# Nanobody designs against a Pseudomonas syringae DUF5625 family protein

The target was a DUF5625 family protein from the Pseudomonas syringae group: MINLTIEDDDSYAVQLDYPYVEGDSSGRKKIWVAAGGDVQKASGHWEATGAPFDIETIVLDAQSGVEIHHSSVAHPKLTSWGSGALRAEVSRLRLKEGNYKVLVRRIGSAGDLVGVKVNVSVVKAYHGK

The starting binder was a nanobody (VHH): QVQLQESGGGLVQAGGSLRLSCAASGRTFRLYIMGWFRQAPGKEREFVAAIHLYVDRTKYVDSVKGRFTISRDNSKNTVYLEMNSLKPEDTAVYYCGAAERATAPLDIRKDYIYWGQGTQVTVSS

The two are predicted to dock like this:
Amino acid sequence: MINLTIEDDDSYAVQLDYPYVEGDSSGRKKIWVAAGGDVQKASGHWEATGAPFDIETIVLDAQSGVEIHHSSVAHPKLTSWGSGALRAEVSRLRLKEGNYKVLVRRIGSAGDLVGVKVNVSVVKAYHGK
Amino acid sequence: QVQLQESGGGLVQAGGSLRLSCAASGRTFRLYIMGWFRQAPGKEREFVAAIHLYVDRTKYVDSVKGRFTISRDNSKNTVYLEMNSLKPEDTAVYYCGAAERATAPLDIRKDYIYWGQGTQVTVSS
């Protein structure tokens, strides 16, 4: 799926990106709802249902092909947004300096996300604790 | 569950060529390795060739190096064995195998947990 070069030993997040056109609040809202983003219930309680699918993530060492990491998440929830994309973290792992391949698979229906572009990215994980 | 289906076997004269195919279906996402083993009558199933499905790694038994080429088409979940310069000693039932975990070398027979039905290759002199 993607080739990944890691230059610093650190924690990294694998995430889905749902791009939207900046300023298109209707388009952004449609993706938010389709990805099961937070909505306020009649009780005043905020609830997120997440995407209509599960995500399976595999990370391989790029030279040996040895499995470094395997995880899955049910109904991934939006974890960040802004700068033209909504984003859902689907896996988190520590990686050493090196080269990897990242494989991501959707399990189940795209639901209302049919026709929405979905990208995969890997970023350093936030450490704020 | 993964199912493997071999095809392409047959009878060929020594020095000839055959191309075997192995198509995988089912839950193929965690298949990392596919390979070919062969079994002549009265002998154990022996490793022939294997390919990693995601990185550029192949392995061949020494007796087939330079004559056999393994390749893959991930869009079809299919692996091929191009067999050239065939010899009578290549006569065997050829089995496709697949492994879900690539924590070991490509030629470890016990890592292959899915198997096809086999296809007969007969090389006459």

The site lay on target strands where hydrophobic Ile58, Leu60 and Leu103 were bordered by Glu56, His70, Lys101 and Arg105, next to a loop running from Ala62 to Glu67. The starting binder met it mainly through two of its three binding loops, CDR1 and CDR2. Residues are numbered sequentially along each chain, not by an antibody scheme. All structures and outcomes came from comparing computed models of the interface, not from measurement.

Design 1. F29W and R30L in CDR1, with H52R in CDR2, were predicted to make the nanobody bind far more weakly. The binder's Phe29 had rested on target Ile58 and Leu103, Arg30 had formed a salt bridge with target Glu67, and His52 had hydrogen-bonded to the target backbone at Gly65. No reliable pose emerged to show which change mattered, and the starting binder remained the parent sequence.

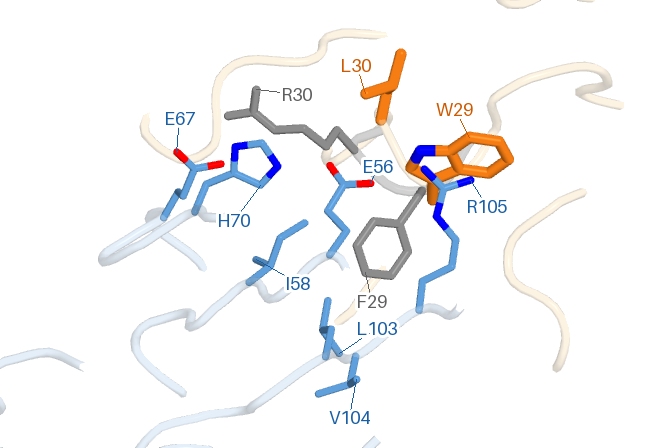
F29W and R30L are shown near target Ile58, Glu67 and Arg105, with old side chains gray, new ones orange and target residues blue. Dashes in these pictures mark polar contacts in a single prediction; a bond that most other predictions lack is treated as absent in the text.

Design 2. With Y32F, V55L and the CDR3 edit T103I, predicted binding was much weaker. Phenylalanine lacks the hydroxyl with which binder Tyr32 could hydrogen-bond to target Glu67, and leucine may have crowded the target loop where Val55 had sat. Both explanations were tentative, because the binder could not be placed with confidence.

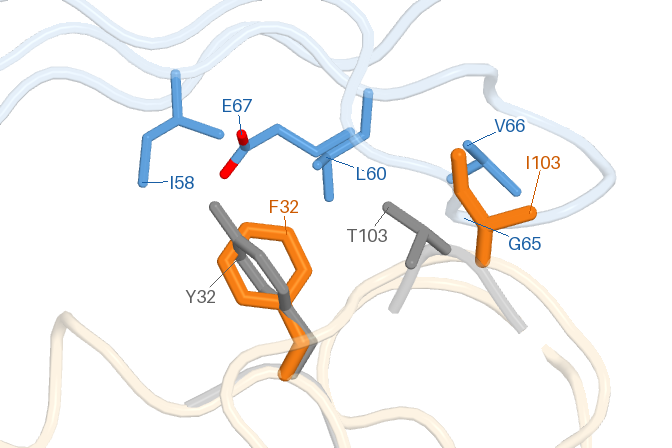
Y32F and T103I are overlaid on the parent pose near target Leu60, Val66 and Glu67.

Design 3. The combination of Y32P, Y54G and V55K was predicted to bind far more weakly. It removed two binder rings that had covered target Leu60 and put a positive charge at a position facing target Lys101. Lost packing and charge repulsion were plausible causes, although the pose was unresolved.

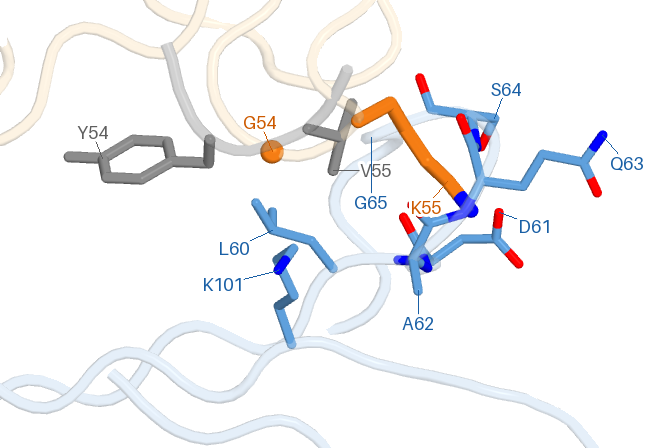
V55K and Y54G are overlaid on the parent pose near target Leu60, Ala62 and Lys101.

Design 4. F29W, R30K and Y32I, all in CDR1, gave a design predicted to bind more tightly. The binder's Trp29 lay against target Arg105 and Ile107 and made a backbone hydrogen bond to Arg105. Lys30 and Ile32 only grazed the target, giving up their predecessors' bonds to Glu67, and binder Arg57 lost its hydrogen bond to target Ser64. Meanwhile, Arg101 in CDR3 settled against target Glu67 and His70, hydrogen-bonding to the latter. The smaller residue at binder position 32 may have made room for it, but no edit was tested alone. This design became the parent sequence.

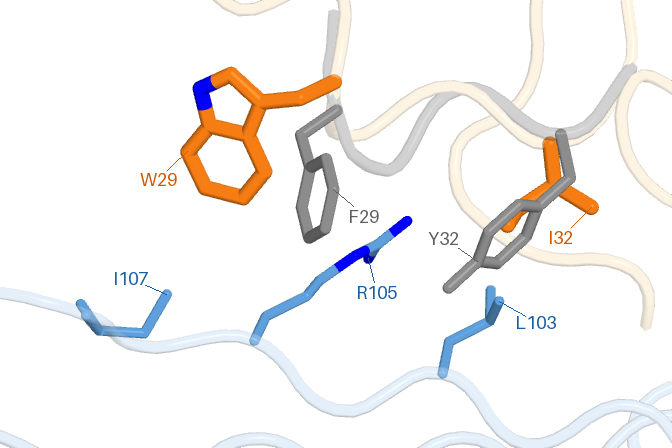
F29W and Y32I are shown near target Leu103, Arg105 and Ile107, with the old binder overlaid on the new pose.

Design 5. Adding K30N, Y54F and R57K tightened predicted binding again. The binder's Asn30 lay against target Arg105, and both Asn30 and Glu100 made backbone hydrogen bonds to it, while Trp29 lost its contacts. Binder Phe54 kept target Met1 and Leu103, left Leu60 and gained a backbone hydrogen bond to Lys101. Ile32 now also pressed on target Leu103, whereas Lys57 only brushed the target loop. The new backbone bonds and added cover over Leu103 may together explain the gain. All three edits were carried into the parent sequence.

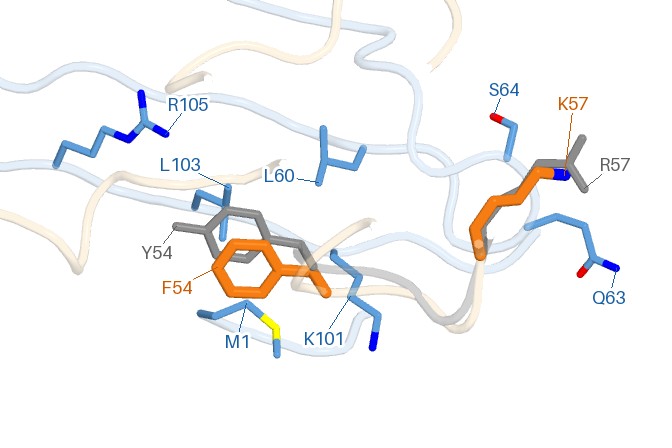
Y54F and R57K are shown with target Met1, Ser64, Lys101 and Leu103.

Design 6. N30L, F54L and A102G led to much weaker predicted binding. The binder lost a polar amide beside target Arg105 and an aromatic ring on target Met1 and Leu103. Glycine may also have loosened the CDR3 backbone that had bonded to target Glu67, but there was no dependable pose to confirm this.

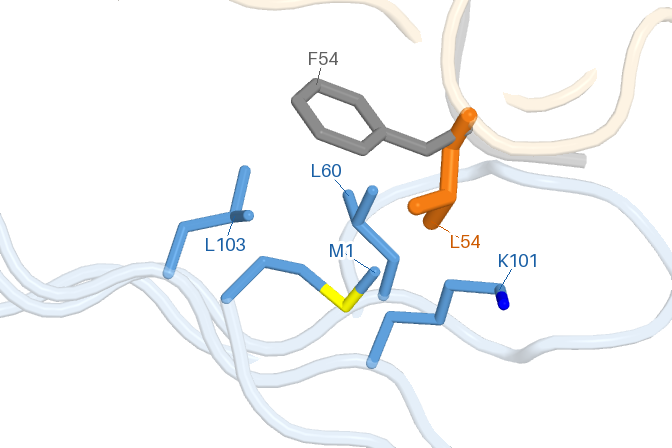
F54L is overlaid on the parent pose near target Met1, Leu60, Lys101 and Leu103.

Design 7. The nanobody carrying N30L, I32F and R101N was predicted to bind far more weakly and had no settled pose. Binder Arg101 had formed a salt bridge with target Glu67 and a hydrogen bond with His70. A short, neutral asparagine probably could not do both, though the CDR1 edits may have contributed.

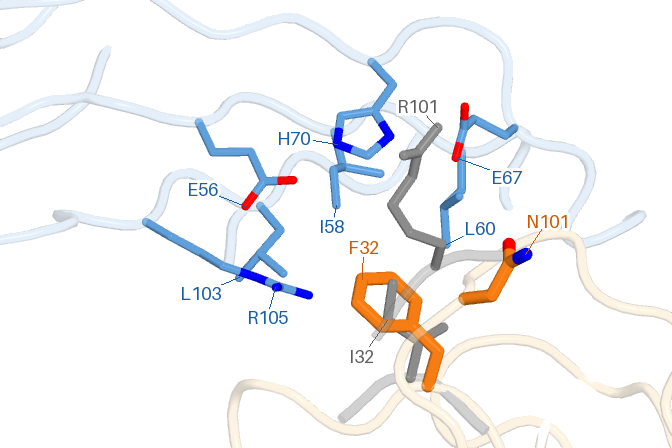
I32F and R101N are shown with target Glu67, His70 and Leu103.

Design 8. After F54Y, E100D and A102S, modelled binding was far weaker. Binder Tyr54 regained target Leu60 but lost the backbone bond to Lys101, and Asp100 no longer bonded to target Arg105. Ser102 kept the backbone pairing with target Glu67, and Ser102 and Lys57 added hydrogen bonds to the target backbone at Gly65 and Ser64, respectively. With bonds both gained and lost, the contacts did not explain the size of the drop.

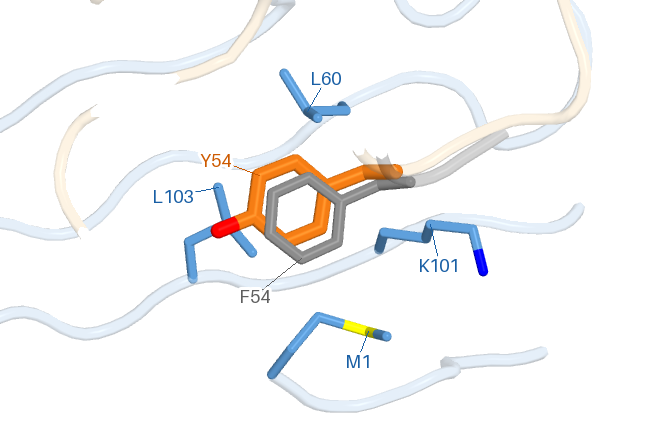
F54Y is shown with target Met1, Leu60, Lys101 and Leu103.

Design 9. N30D, F54Y and R101Y were together predicted to weaken binding greatly. Tyrosine at binder position 101 could not replace arginine's charge opposite target Glu67. Asp30 might in principle have paired with target Arg105, but no trustworthy pose supported that pairing.

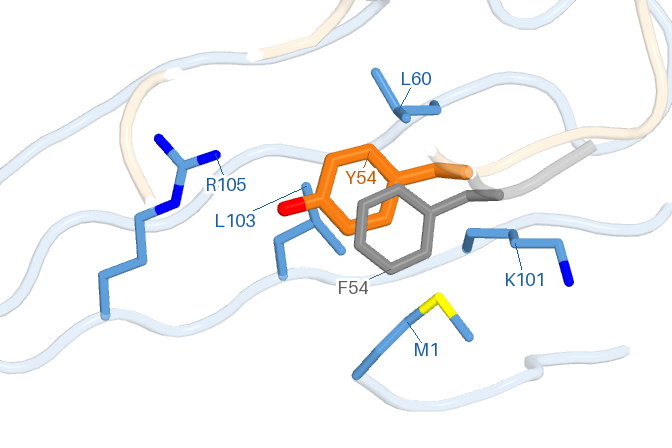
F54Y is shown beside target Met1, Lys101, Leu103 and Arg105.

Design 10. A design with N30D, F54W and A102I was expected to bind much more weakly. Its placement was uncertain, so crowding could only be inferred: tryptophan enlarged the binder's ring against target Met1 and Leu103, and isoleucine added bulk where CDR3 had approached the backbone of target Glu67.

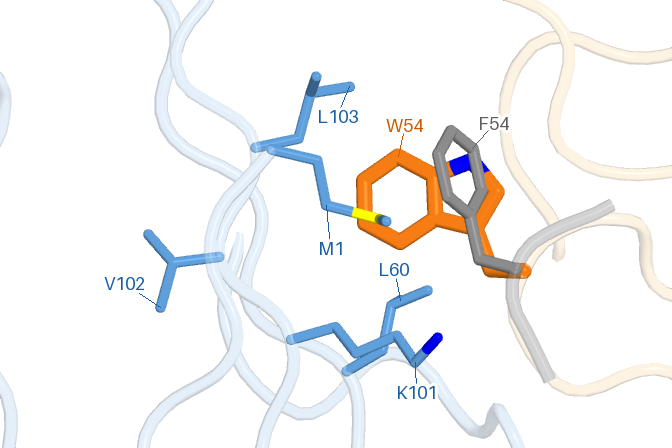
F54W is shown with target Met1, Leu60, Lys101 and Leu103.

Design 11. N30R, I32L and P105S produced far weaker predicted binding. The binder's Arg30 and Leu32 made only glancing contacts, perhaps because arginine was repelled by target Arg105 and leucine fitted target Leu103 less well. Binder Trp29 returned to Arg105, but Phe54 and Glu100 lost their backbone bonds. Binder position 105 had no steady contact before or after.

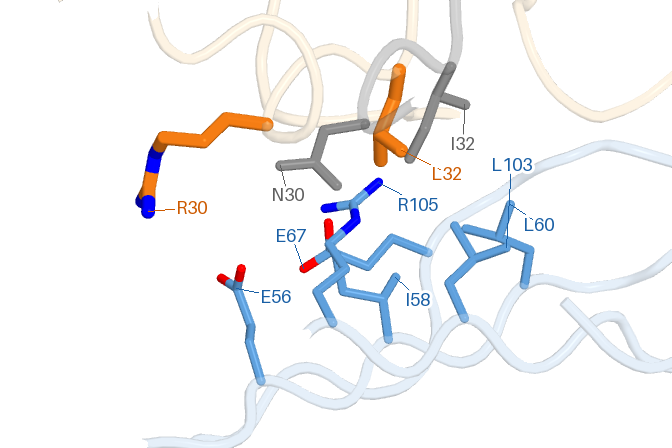
I32L and N30R are shown with target Glu56, Leu103 and Arg105.

Design 12. With I32V, F54D and V55F, the nanobody was predicted to bind far more weakly. It adopted a different pose, with Val32 on target Trp81, Asp54 in a salt bridge with target Arg28, and Phe55 against target Lys29, Trp32 and Trp46. A charge in place of the binder's Phe54 probably suited the original hydrophobic patch poorly.

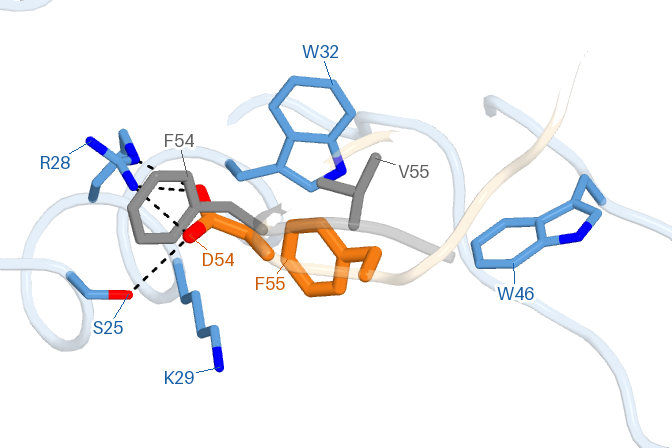
V55F and F54D are shown near target Arg28, Lys29, Trp32 and Trp46, with the old binder overlaid on the new pose.

Design 13. R27K, N30S and T103A sharply weakened computed binding. The smaller Ser30 lost the backbone bond to target Arg105, and Ala103 no longer lay against target Glu67. Binder position 27 had no steady contact with either side chain. Elsewhere, Ile32 left target Leu103 and Glu100 lost its bond to Arg105, losses that added packing by binder Trp29 and Phe54 apparently did not offset.

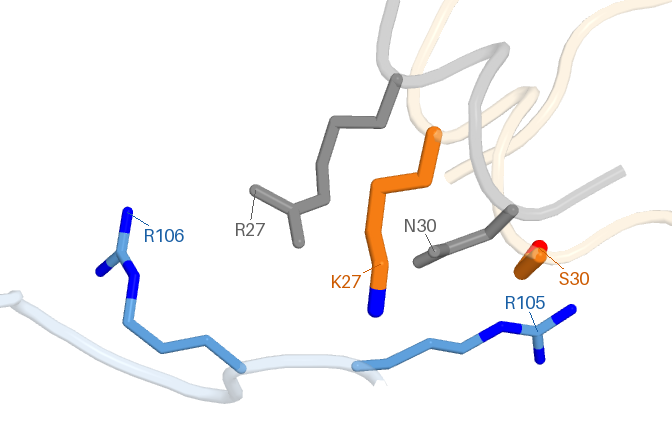
N30S and R27K are shown with target Arg105 and Arg106.

Design 14. For I32R, R101S and T103V, the prediction was much weaker binding, without a reliable pose. The edits placed a charge beside hydrophobic target Leu103 and removed the binder's salt bridge to target Glu67. An arginine at binder position 32 apparently could not stand in for the one lost from CDR3.

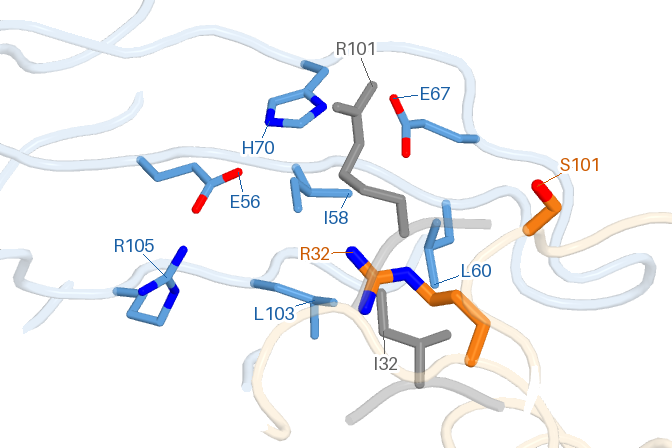
I32R and R101S are shown with target Glu67, His70, Leu103 and Arg105.

Design 15. I32Y, V55I and R101S yielded a binder predicted to bind far more weakly. Tyr32 had bonded to target Glu67 in the starting binder, but restoring it did not appear to compensate for losing Arg101. Ile55 also added bulk beside the target loop, and the uncertain pose left these effects unresolved.

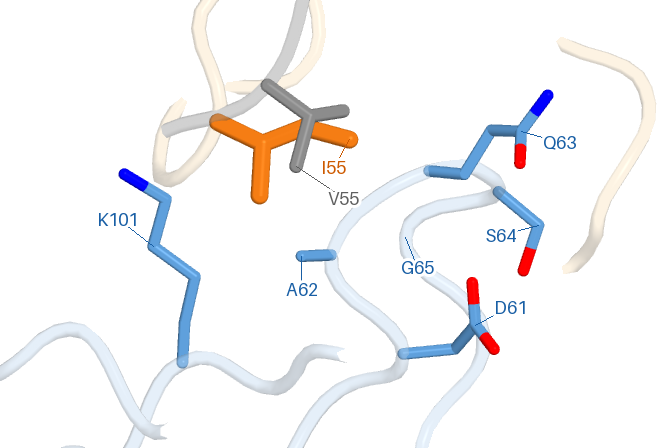
V55I is shown with target Ala62, Gly65 and Lys101.

Design 16. N30D, V55Y and E100D made predicted binding much weaker. Both binder residues that had bonded to target Arg105 were altered, and a large ring replaced the valine against target Ala62, Gly65 and Lys101. Crowding there was plausible, but no pose was firm enough to show it.

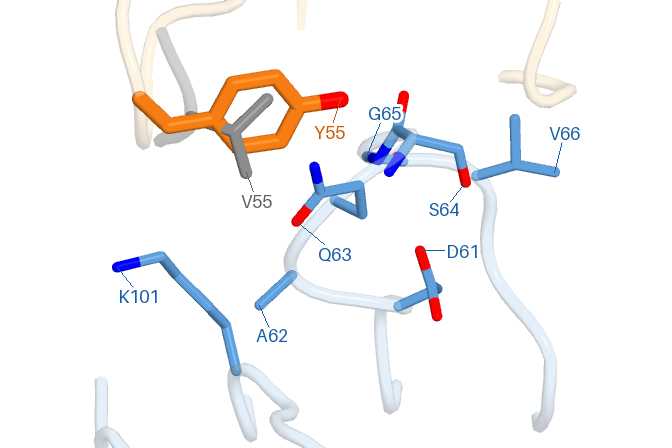
V55Y is overlaid on the parent pose near target Ala62, Gly65 and Lys101.

Design 5 was the best overall, differing from the start by F29W, R30N, Y32I, Y54F and R57K. It was predicted to bind far more tightly than the starting nanobody, and its interface was modelled with moderate confidence.

Its sequence was: QVQLQESGGGLVQAGGSLRLSCAASGRTWNLIIMGWFRQAPGKEREFVAAIHLFVDKTKYVDSVKGRFTISRDNSKNTVYLEMNSLKPEDTAVYYCGAAERATAPLDIRKDYIYWGQGTQVTVSS

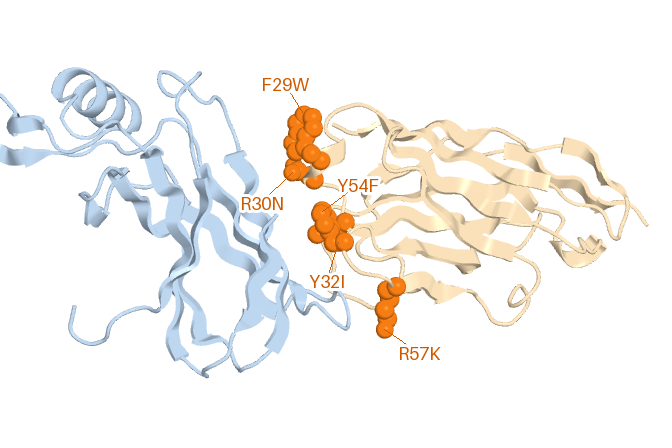
The whole final complex is shown with the target pale blue, the binder pale orange and side chains that differ from the start as orange spheres.

The predictions favored a binder that covered target Leu103 with hydrophobic side chains and made polar bonds around it, although grouped edits left each positional preference an inference. Binder Ile32 and Phe54 supplied that cover, while compact Val55 and hydrogen-bonding His52 met the target loop at Gly65. Neutral, polar Asn30 and acidic Glu100 held target Arg105 through backbone bonds. In CDR3, long, positive Arg101 engaged target Glu67 and His70, supported by small Ala102 and Thr103 at Glu67.

The predictions disfavored designs that removed the binder's Arg101, enlarged Val55, put a charge at position 32 or 54, or replaced Asn30. Even conservative combinations fared poorly when backbone bonds to target Arg105 or Lys101 were lost, so the models favored preserving that geometry over adding contacts nearby.